# Side-chain replacements in a minibinder against a Spirochaetota acylphosphatase

Target, acylphosphatase from Spirochaetota: MLAKSYIVTGRVQGVGFRWFVLGRARSLDITGWVRNLPDGSVEVRAEGSEAALESLESLLEKGPAGSMVRDVQSRPSSASERYHDFDITY

Starting binder: MSKLDKIQLSILKAQKDFLIYVFLSLPVFTFEEKQKAYDKEKINYDKFKEDPSSKEGKKYFKEAVKNFEDNLKFIIRKLQ

Predicted starting complex, target first:
């Protein structure tokens, strides 16, 4: 199990991005959260298998219809208390 | 956490997960509608979870149940 954080930039707020991520993460058995940041980006914290995180990264690069993803910046994160779900948070 | 608190937390989690299931499964909701309904439930769930035995926690439980009832009415109306 790996833990990663992502910062997604572009036209990614107000376009259903967080709900796109929520649905995909839950279907991949990824736990963590997604939220909007004040600077207009979207932050994702994800914990899952290496294969699941690779799939999520590909989905983040594409985004939902109506979005325009400029960049996906990823970095390893320390595993903390294991999340049991994936949620949109604030 | 007391047995009652654990049951109440499970109720709120089930309510939140139900909203997610419906909103991911049915294409009749705008993203704004989904987010507004979910945010109210998520906030009350999180606040209850922080301190479920307190007077404030019990208030958040009642509010979450009320919000869920309102969300059910909204969902039913959309399906008609």
């Amino acid at each position: 199990m790996l833990a990663k954080s992502y910062i997604v930039t572009g036209r990614v707020q107000g376009v259903g991005f967080r709900w796109f991520v929520l649905g995909r993460a839950r279907s991949l058995d990824i736990t963590g959260w997604v939220r909007n940041l004040p600077d207009g980006s979207v932050e994702v914290r994800a914990e899952g298998s290496e294969a699941a995180l690779e799939s999520l990264e590909s989905l983040l690069e594409k985004g939902p219809a109506g979005s325009m993803v400029r960049d996906v910046q990823s970095r390893p994160s320390s595993a903390s208390e294991r999340y049991h779900d994936f949620d949109i948070t604030y | 956490m007391s047995k009652l608190d654990k049951i109440q937390l499970s109720i709120l989690k089930a309510q939140k997960d139900f909203l997610i299931y419906v909103f991911l499964s049915l294409p009749v909701f705008t993203f704004e509608e989904k987010q507004k309904a979910y945010d109210k439930e998520k906030i009350n769930y999180d606040k209850f979870k922080e301190d479920p035995s307190s007077k404030e926690g019990k208030k958040y439980f009642k509010e979450a149940v009320k919000n869920f009832e309102d969300n059910l009415k909204f969902i039913i109306r959309k399906l008609q």

All structures and binding outcomes here were computed, and none was checked by experiment.

## 1. Gln35Tyr

Making Gln35Tyr in the starting binder, the first reference, lowered predicted binding. On binder helix 2, Gln35 had touched the target's Arg18, Trp19 and Ile88 and hydrogen-bonded to Trp19. Tyrosine still lay against Arg18 and Trp19 but lost the bond and the Ile88 contact, suggesting that an amide suited this spot better than a bulky ring.

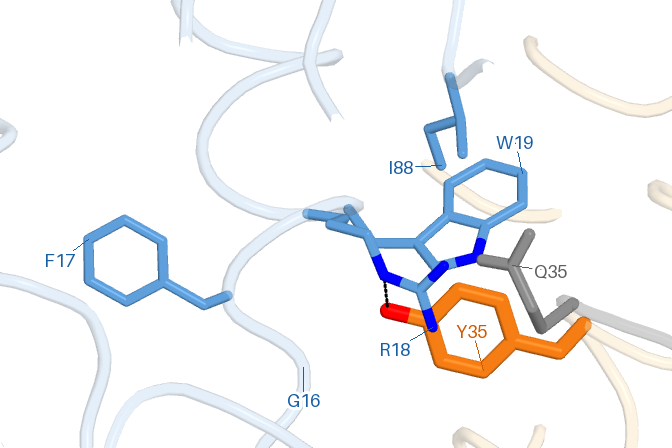
Gln35Tyr near target Arg18, Trp19 and Ile88, with the old side chain gray, the new one orange and target residues blue. In every panel, a dashed line is a polar contact in that particular model; the discussion ignores those that don't recur across predictions.

## 2. Lys13His, Phe31Trp, Lys34Gln and Asp46Met

All told, the variant with Lys13His, Phe31Trp, Lys34Gln and Asp46Met was predicted to bind far more weakly. The original residues had contacted, respectively, the target's Asp85, the Gly14 and Gly16 loop, Trp19 and Tyr90. The new ones could not be placed reliably, and no single replacement could be blamed.

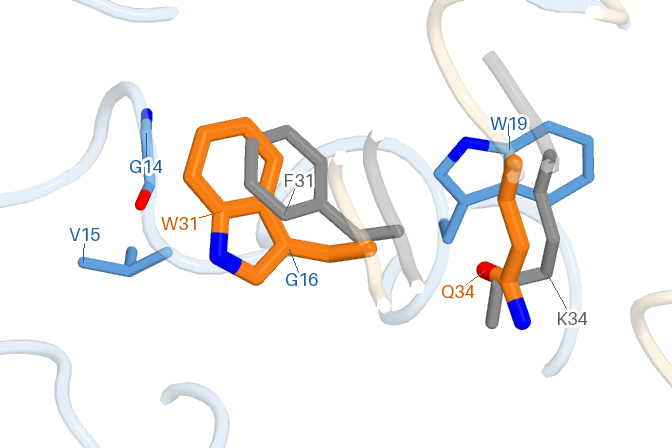
Phe31Trp and Lys34Gln with target Gly14, Val15, Gly16 and Trp19.

## 3. Lys13Glu

With Lys13Glu, the modelled binder held the target less firmly. Lys13, on helix 1, had formed a salt bridge with target Asp85, whereas glutamate found no lasting partner. Putting a negative charge near that aspartate probably traded attraction for repulsion.

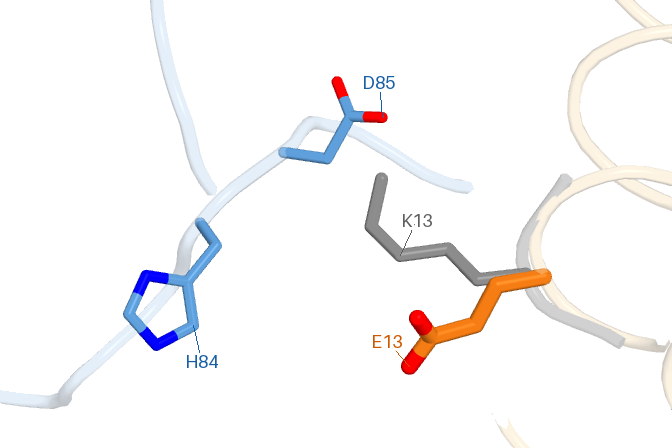
Lys13Glu beside target His84 and Asp85.

## 4. Ile20Trp

Introducing Ile20Trp sent predicted binding sharply down. Ile20, on helix 1, had nestled against the target's Leu22 and Arg26. Tryptophan left the binding arrangement uncertain, perhaps because its large ring did not fit there.

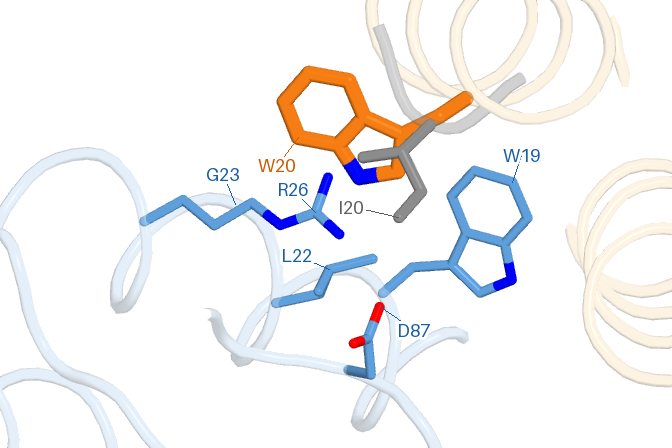
Ile20Trp among target Trp19, Leu22, Gly23, Arg26 and Asp87.

## 5. Asp46Ile

The Asp46Ile variant was expected to bind more weakly. Asp46, on helix 2, had hydrogen-bonded to target Tyr90, which an isoleucine side chain cannot do. With no dependable placement for the variant, it was unclear whether that bond was the cause.

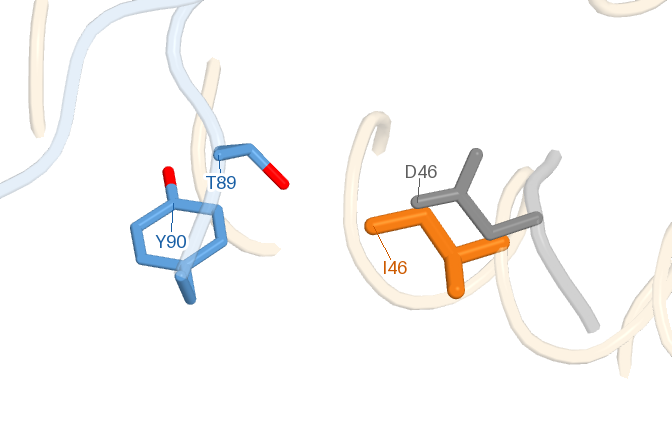
Asp46Ile near target Thr89 and Tyr90.

## 6. Gln35Asn

With Gln35Asn, the binder held the target more firmly in the prediction and became the reference. The shorter amide kept the hydrogen bond to target Trp19 while giving up glutamine's packing contacts. Binder Phe31 gained contact with target Val15, and binder Asp39 took over from Asp46 in bonding to target Tyr90.

Both this variant and the tyrosine one lost the bonds from binder Asp46 to target Tyr90 and from binder Tyr38 to the target's Ile88 backbone, so those losses did not distinguish them. Keeping the Trp19 bond with less bulk seemed the likelier advantage.

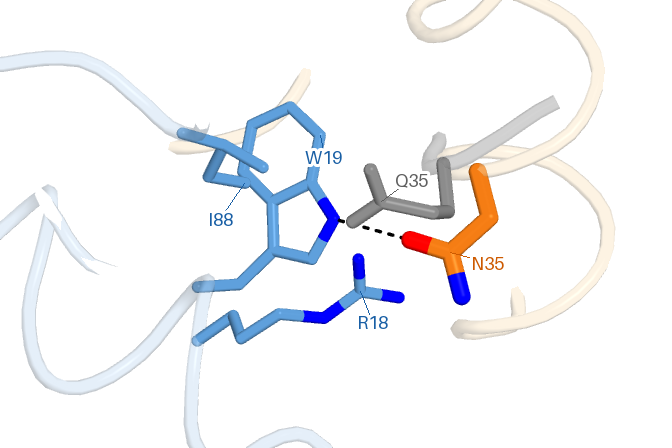
Gln35Asn with target Arg18, Trp19 and Ile88.

## 7. Tyr38Pro

Making Tyr38Pro cut predicted binding greatly. Tyr38 had leaned on target Trp19 and hydrogen-bonded to target Asp87, and the variant had no trustworthy docked position. Proline lacks both the aromatic ring and the hydroxyl, and it may also have kinked helix 2.

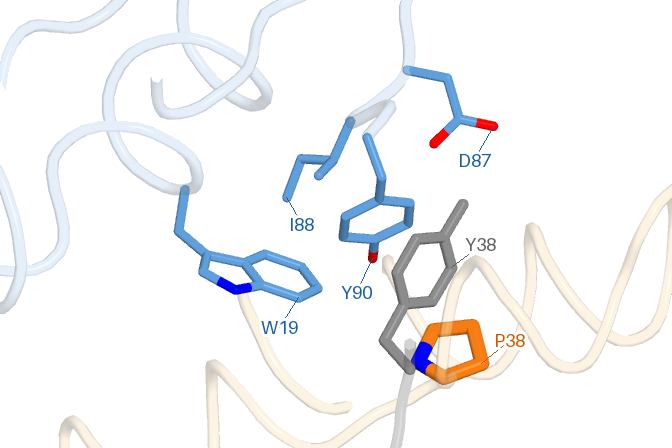
Tyr38Pro, with the variant laid onto the earlier design's pose, near target Trp19, Asp87, Ile88 and Tyr90.

## 8. Lys13Arg, Lys16Val, Asn35Leu and Tyr38His

Overall, the variant with Lys13Arg, Lys16Val, Asn35Leu and Tyr38His was computed to bind much more weakly. The lysines had paired with the target's Asp85 and Asp87, while Asn35 and Tyr38 both met target Trp19. Valine removed a charge and leucine a hydrogen-bonding group, but the complex was too uncertain to apportion the damage.

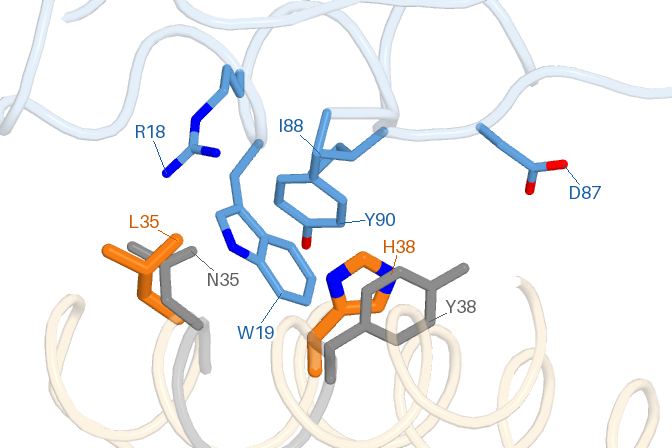
Tyr38His and Asn35Leu with target Arg18, Trp19, Asp87, Ile88 and Tyr90.

## 9. Lys58Glu

With Lys58Glu, the modelled binder gripped the target more firmly, and the replacement was kept. Neither side chain at this helix 3 position made steady contact with the target. Binder Lys42 gained a hydrogen bond to the target's Ile88 backbone, but the contacts did not show how a distant charge reversal helped.

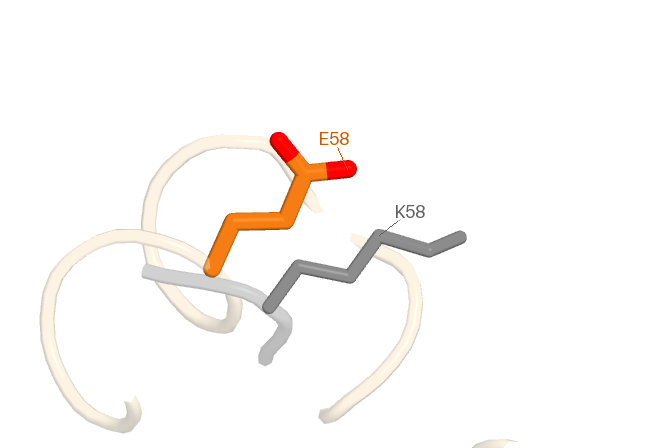
Lys58Glu, with no target residue close enough to draw.

## 10. Phe29Asp

Putting Phe29Asp into the new reference lowered predicted binding steeply. This loop position engaged the target neither before nor after, yet binder Phe31 lost target Gly14, and binder Asp46 displaced Asp39 as the partner of target Tyr90. The phenyl ring may have supported the turn between the binding helices.

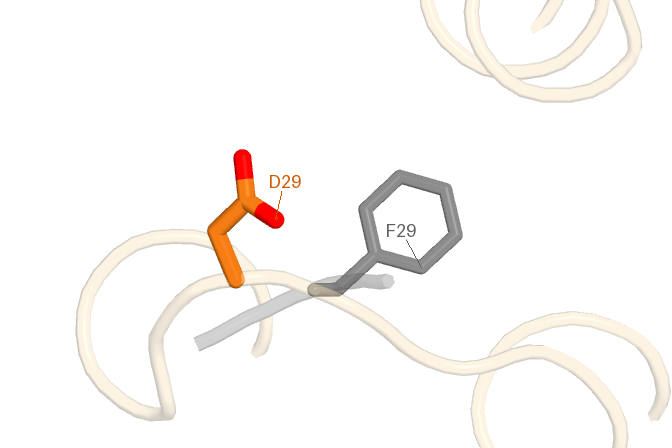
Phe29Asp, with no target residue within drawing range.

## 11. Asp17Asn

The Asp17Asn variant was predicted to bind more weakly. On helix 1, Asp17 had formed a salt bridge with target Arg26 while sitting near the like-charged target Asp85. Asparagine removed that repulsion but kept only a hydrogen bond to Arg26, and binder Lys13 lost its bridge to Asp85. In this background, the trade apparently did not pay.

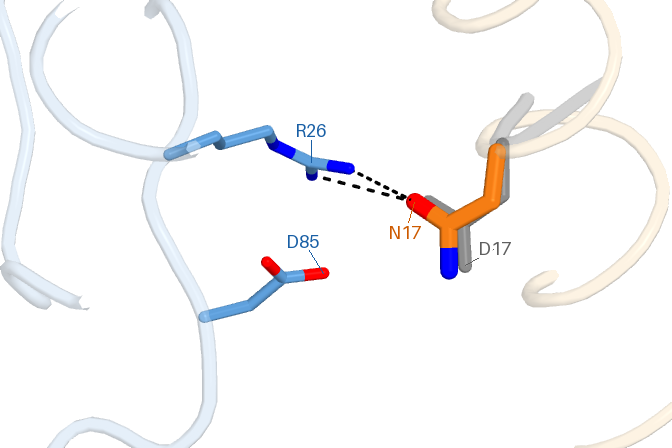
Asp17Asn with target Arg26 and Asp85.

## 12. Thr30Asp

With Thr30Asp, the binder held the target far less firmly in the model. Neither loop residue had a steady target contact, but binder Lys42 and Ile43 came away from target Tyr90, and Lys42 lost its bond to the Ile88 backbone. A shift of helix 2 was one possible explanation.

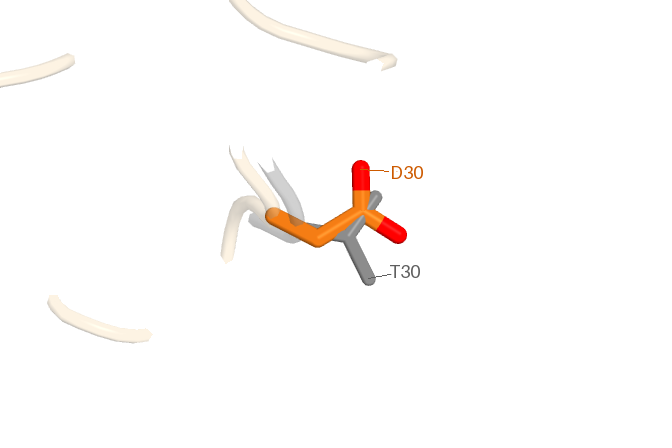
Thr30Asp, with no target residue near enough to show.

## 13. Asp5Glu, Ile20Lys, Phe23Leu and Phe31Asp

Making Asp5Glu, Ile20Lys, Phe23Leu and Phe31Asp together reduced predicted binding. Binder Lys20 kept contact with target Leu22, bridged to Asp85 and Asp87, and bonded to the Phe86 backbone. Binder Leu23 still met target Trp19, and Glu5 stayed clear of the interface.

However, binder Asp31 kept only target Gly16 of the three loop residues that phenylalanine had covered, now with a backbone hydrogen bond, and binder Asp17 lost its bridge to target Arg26. The new polar contacts seemed not to offset the losses, though no replacement was isolated.

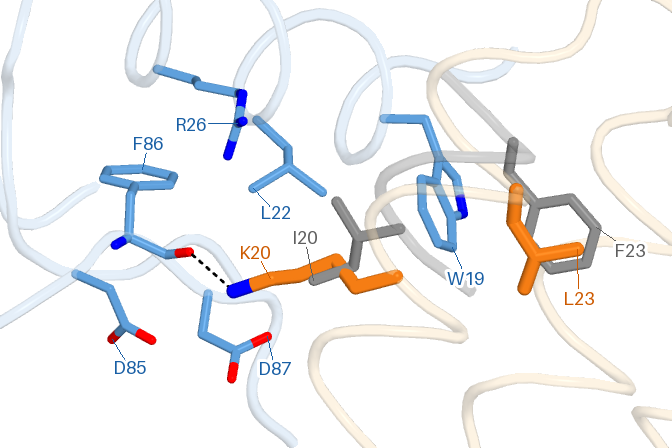
Ile20Lys and Phe23Leu with target Trp19, Leu22, Arg26, Asp85, Phe86 and Asp87.

## 14. Lys16Leu

All told, the Lys16Leu variant was expected to bind far more weakly. Lys16, on helix 1, had bridged to both Asp85 and Asp87 of the target, despite lying near its positive Arg26. Leucine made no lasting contact, and binder Tyr38 and Lys42 also let go of Asp87. The two salt bridges were evidently worth more than relief from the repulsion.

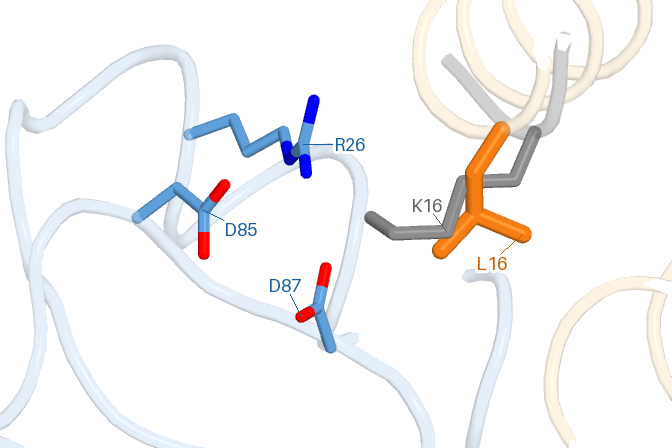
Lys16Leu near target Arg26, Asp85 and Asp87.

## 15. Leu24Gln

With Leu24Gln, the binder's predicted hold was much looser. Leu24, on helix 1, had rested on target Gly23, whose lack of a side chain leaves room for a nonpolar group. Glutamine instead hydrogen-bonded to the target's Trp19 backbone, probably a poor exchange for that close fit.

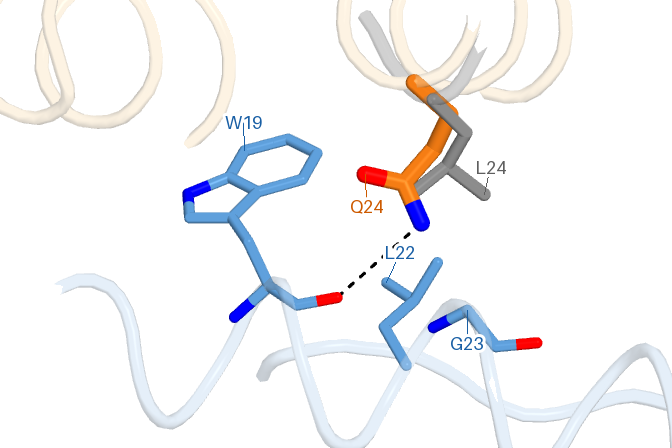
Leu24Gln with target Trp19, Leu22 and Gly23.

## 16. Ile20Leu

Introducing Ile20Leu brought computed binding down sharply. Leucine retained the target's Leu22 and Arg26 and even reached Trp19, but binder Asp17 lost its salt bridge to Arg26. That bridge had also vanished in the Lys20 variant, hinting that isoleucine's shape helped seat helix 1.

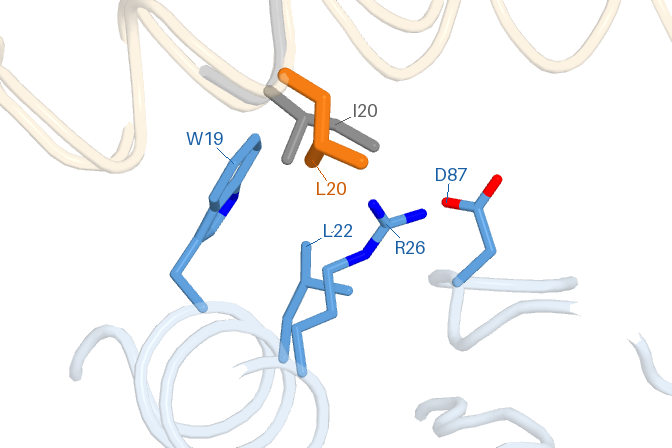
Ile20Leu with target Trp19, Leu22, Arg26 and Asp87.

## 17. Asp17Asn, Phe23Leu, Thr30Asp and Asp51Asn

The variant combining Asp17Asn, Phe23Leu, Thr30Asp and Asp51Asn was predicted to bind more strongly and became the reference. Asn17 again hydrogen-bonded to target Arg26, Leu23 kept the contact with target Trp19, and loop residues Asp30 and Asn51 stayed off the target. Binder Lys16 now also lay against target Asp87, while binder Tyr38 switched from Asp87 to Ile88, taking over the backbone bond from Lys42.

Asp17Asn and Thr30Asp had each hurt alone, so their effects apparently depended on context. No single replacement could be credited.

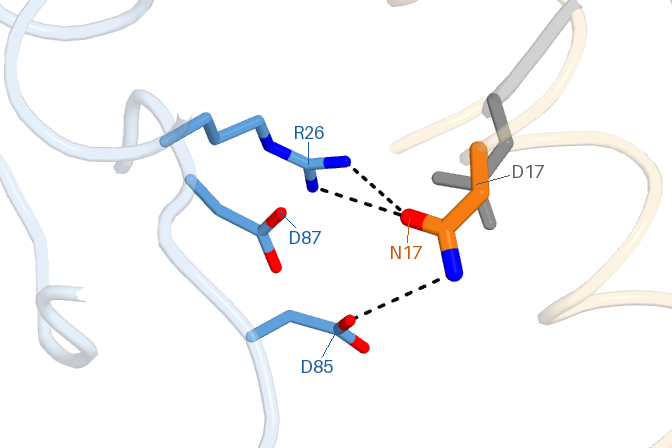
Asp17Asn with target Arg26, Asp85 and Asp87.

## 18. Phe29Asp

With Phe29Asp in this reference, the modelled binder held the target far less firmly. The position again had no steady target contact, and binder Lys16 merely stopped resting on target Asp87, which explained little. Two large drops in different backgrounds pointed to a structural role for Phe29.

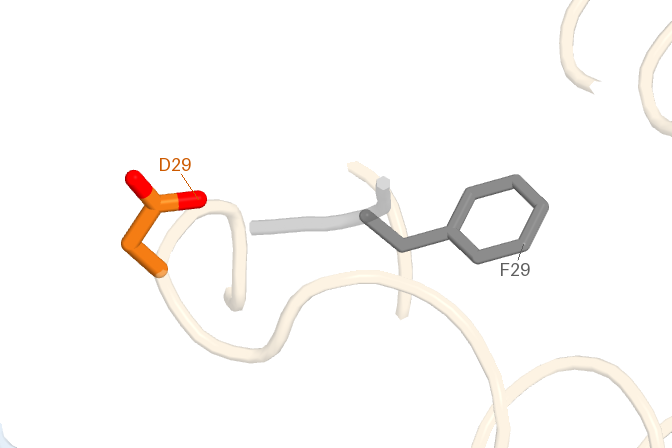
Phe29Asp, with the old binder laid onto the new pose and no target residue close enough to draw.

## 19. Ala37Lys

Making Ala37Lys lowered predicted binding greatly. Neither residue at this helix 2 position engaged the target, but binder Lys16 lost its bridge to target Asp85 and its packing with Asp87, and binder Lys42 left target Tyr90. The long, charged side chain may have disturbed how the binder's helices sat together.

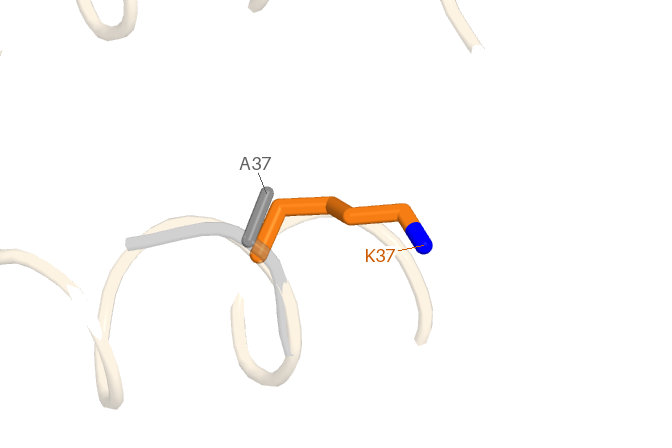
Ala37Lys, with no target residue in drawing range.

## What this target wants from a binder

The best design came from step 17 and carried Asp17Asn, Phe23Leu, Thr30Asp, Gln35Asn, Asp51Asn and Lys58Glu. Its interface was confidently modelled, and its predicted binding was far better than that of the starting binder.

Final binder: MSKLDKIQLSILKAQKNFLIYVLLSLPVFDFEEKNKAYDKEKINYDKFKENPSSKEGEKYFKEAVKNFEDNLKFIIRKLQ

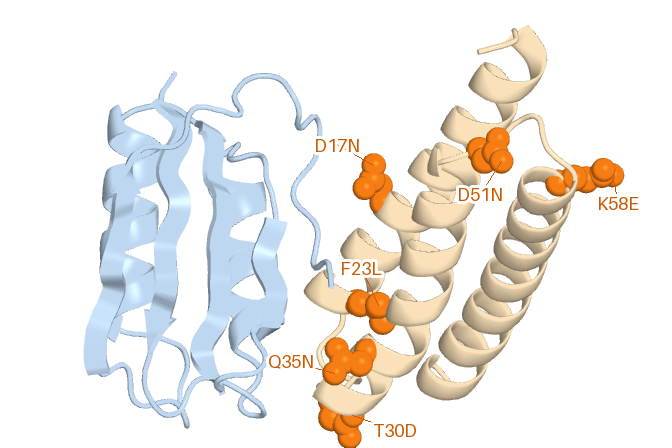
The final complex, with the target pale blue, the binder pale orange and side chains that differ from the start as orange spheres.

On binder helix 1, the predictions favored positive charges at 13 and 16, facing the target's Asp85 and Asp87. They favored isoleucine at 20 against target Leu22 and Arg26, and leucine at 24 over target Gly23. Position 17 supplied a polar partner for Arg26, with asparagine favored only in combination.

Target Trp19 was the hub, surrounded by binder Leu23, Leu24, Lys34, Asn35 and Tyr38, and a short hydrogen-bonding amide did best at 35. Binder Phe31 covered target Val15 and Gly16, Tyr38 also reached target Ile88, and binder Asp39, Lys42 and Ile43 gathered around target Tyr90, though several of these were never varied alone.

The predictions disfavored large rings at binder positions 20 and 35, even leucine at 20, loss of the positive charge at 13 or 16, glutamine at 24, proline at 38 and isoleucine at 46. They also favored keeping Phe29 and Ala37, although neither made steady contact with the target.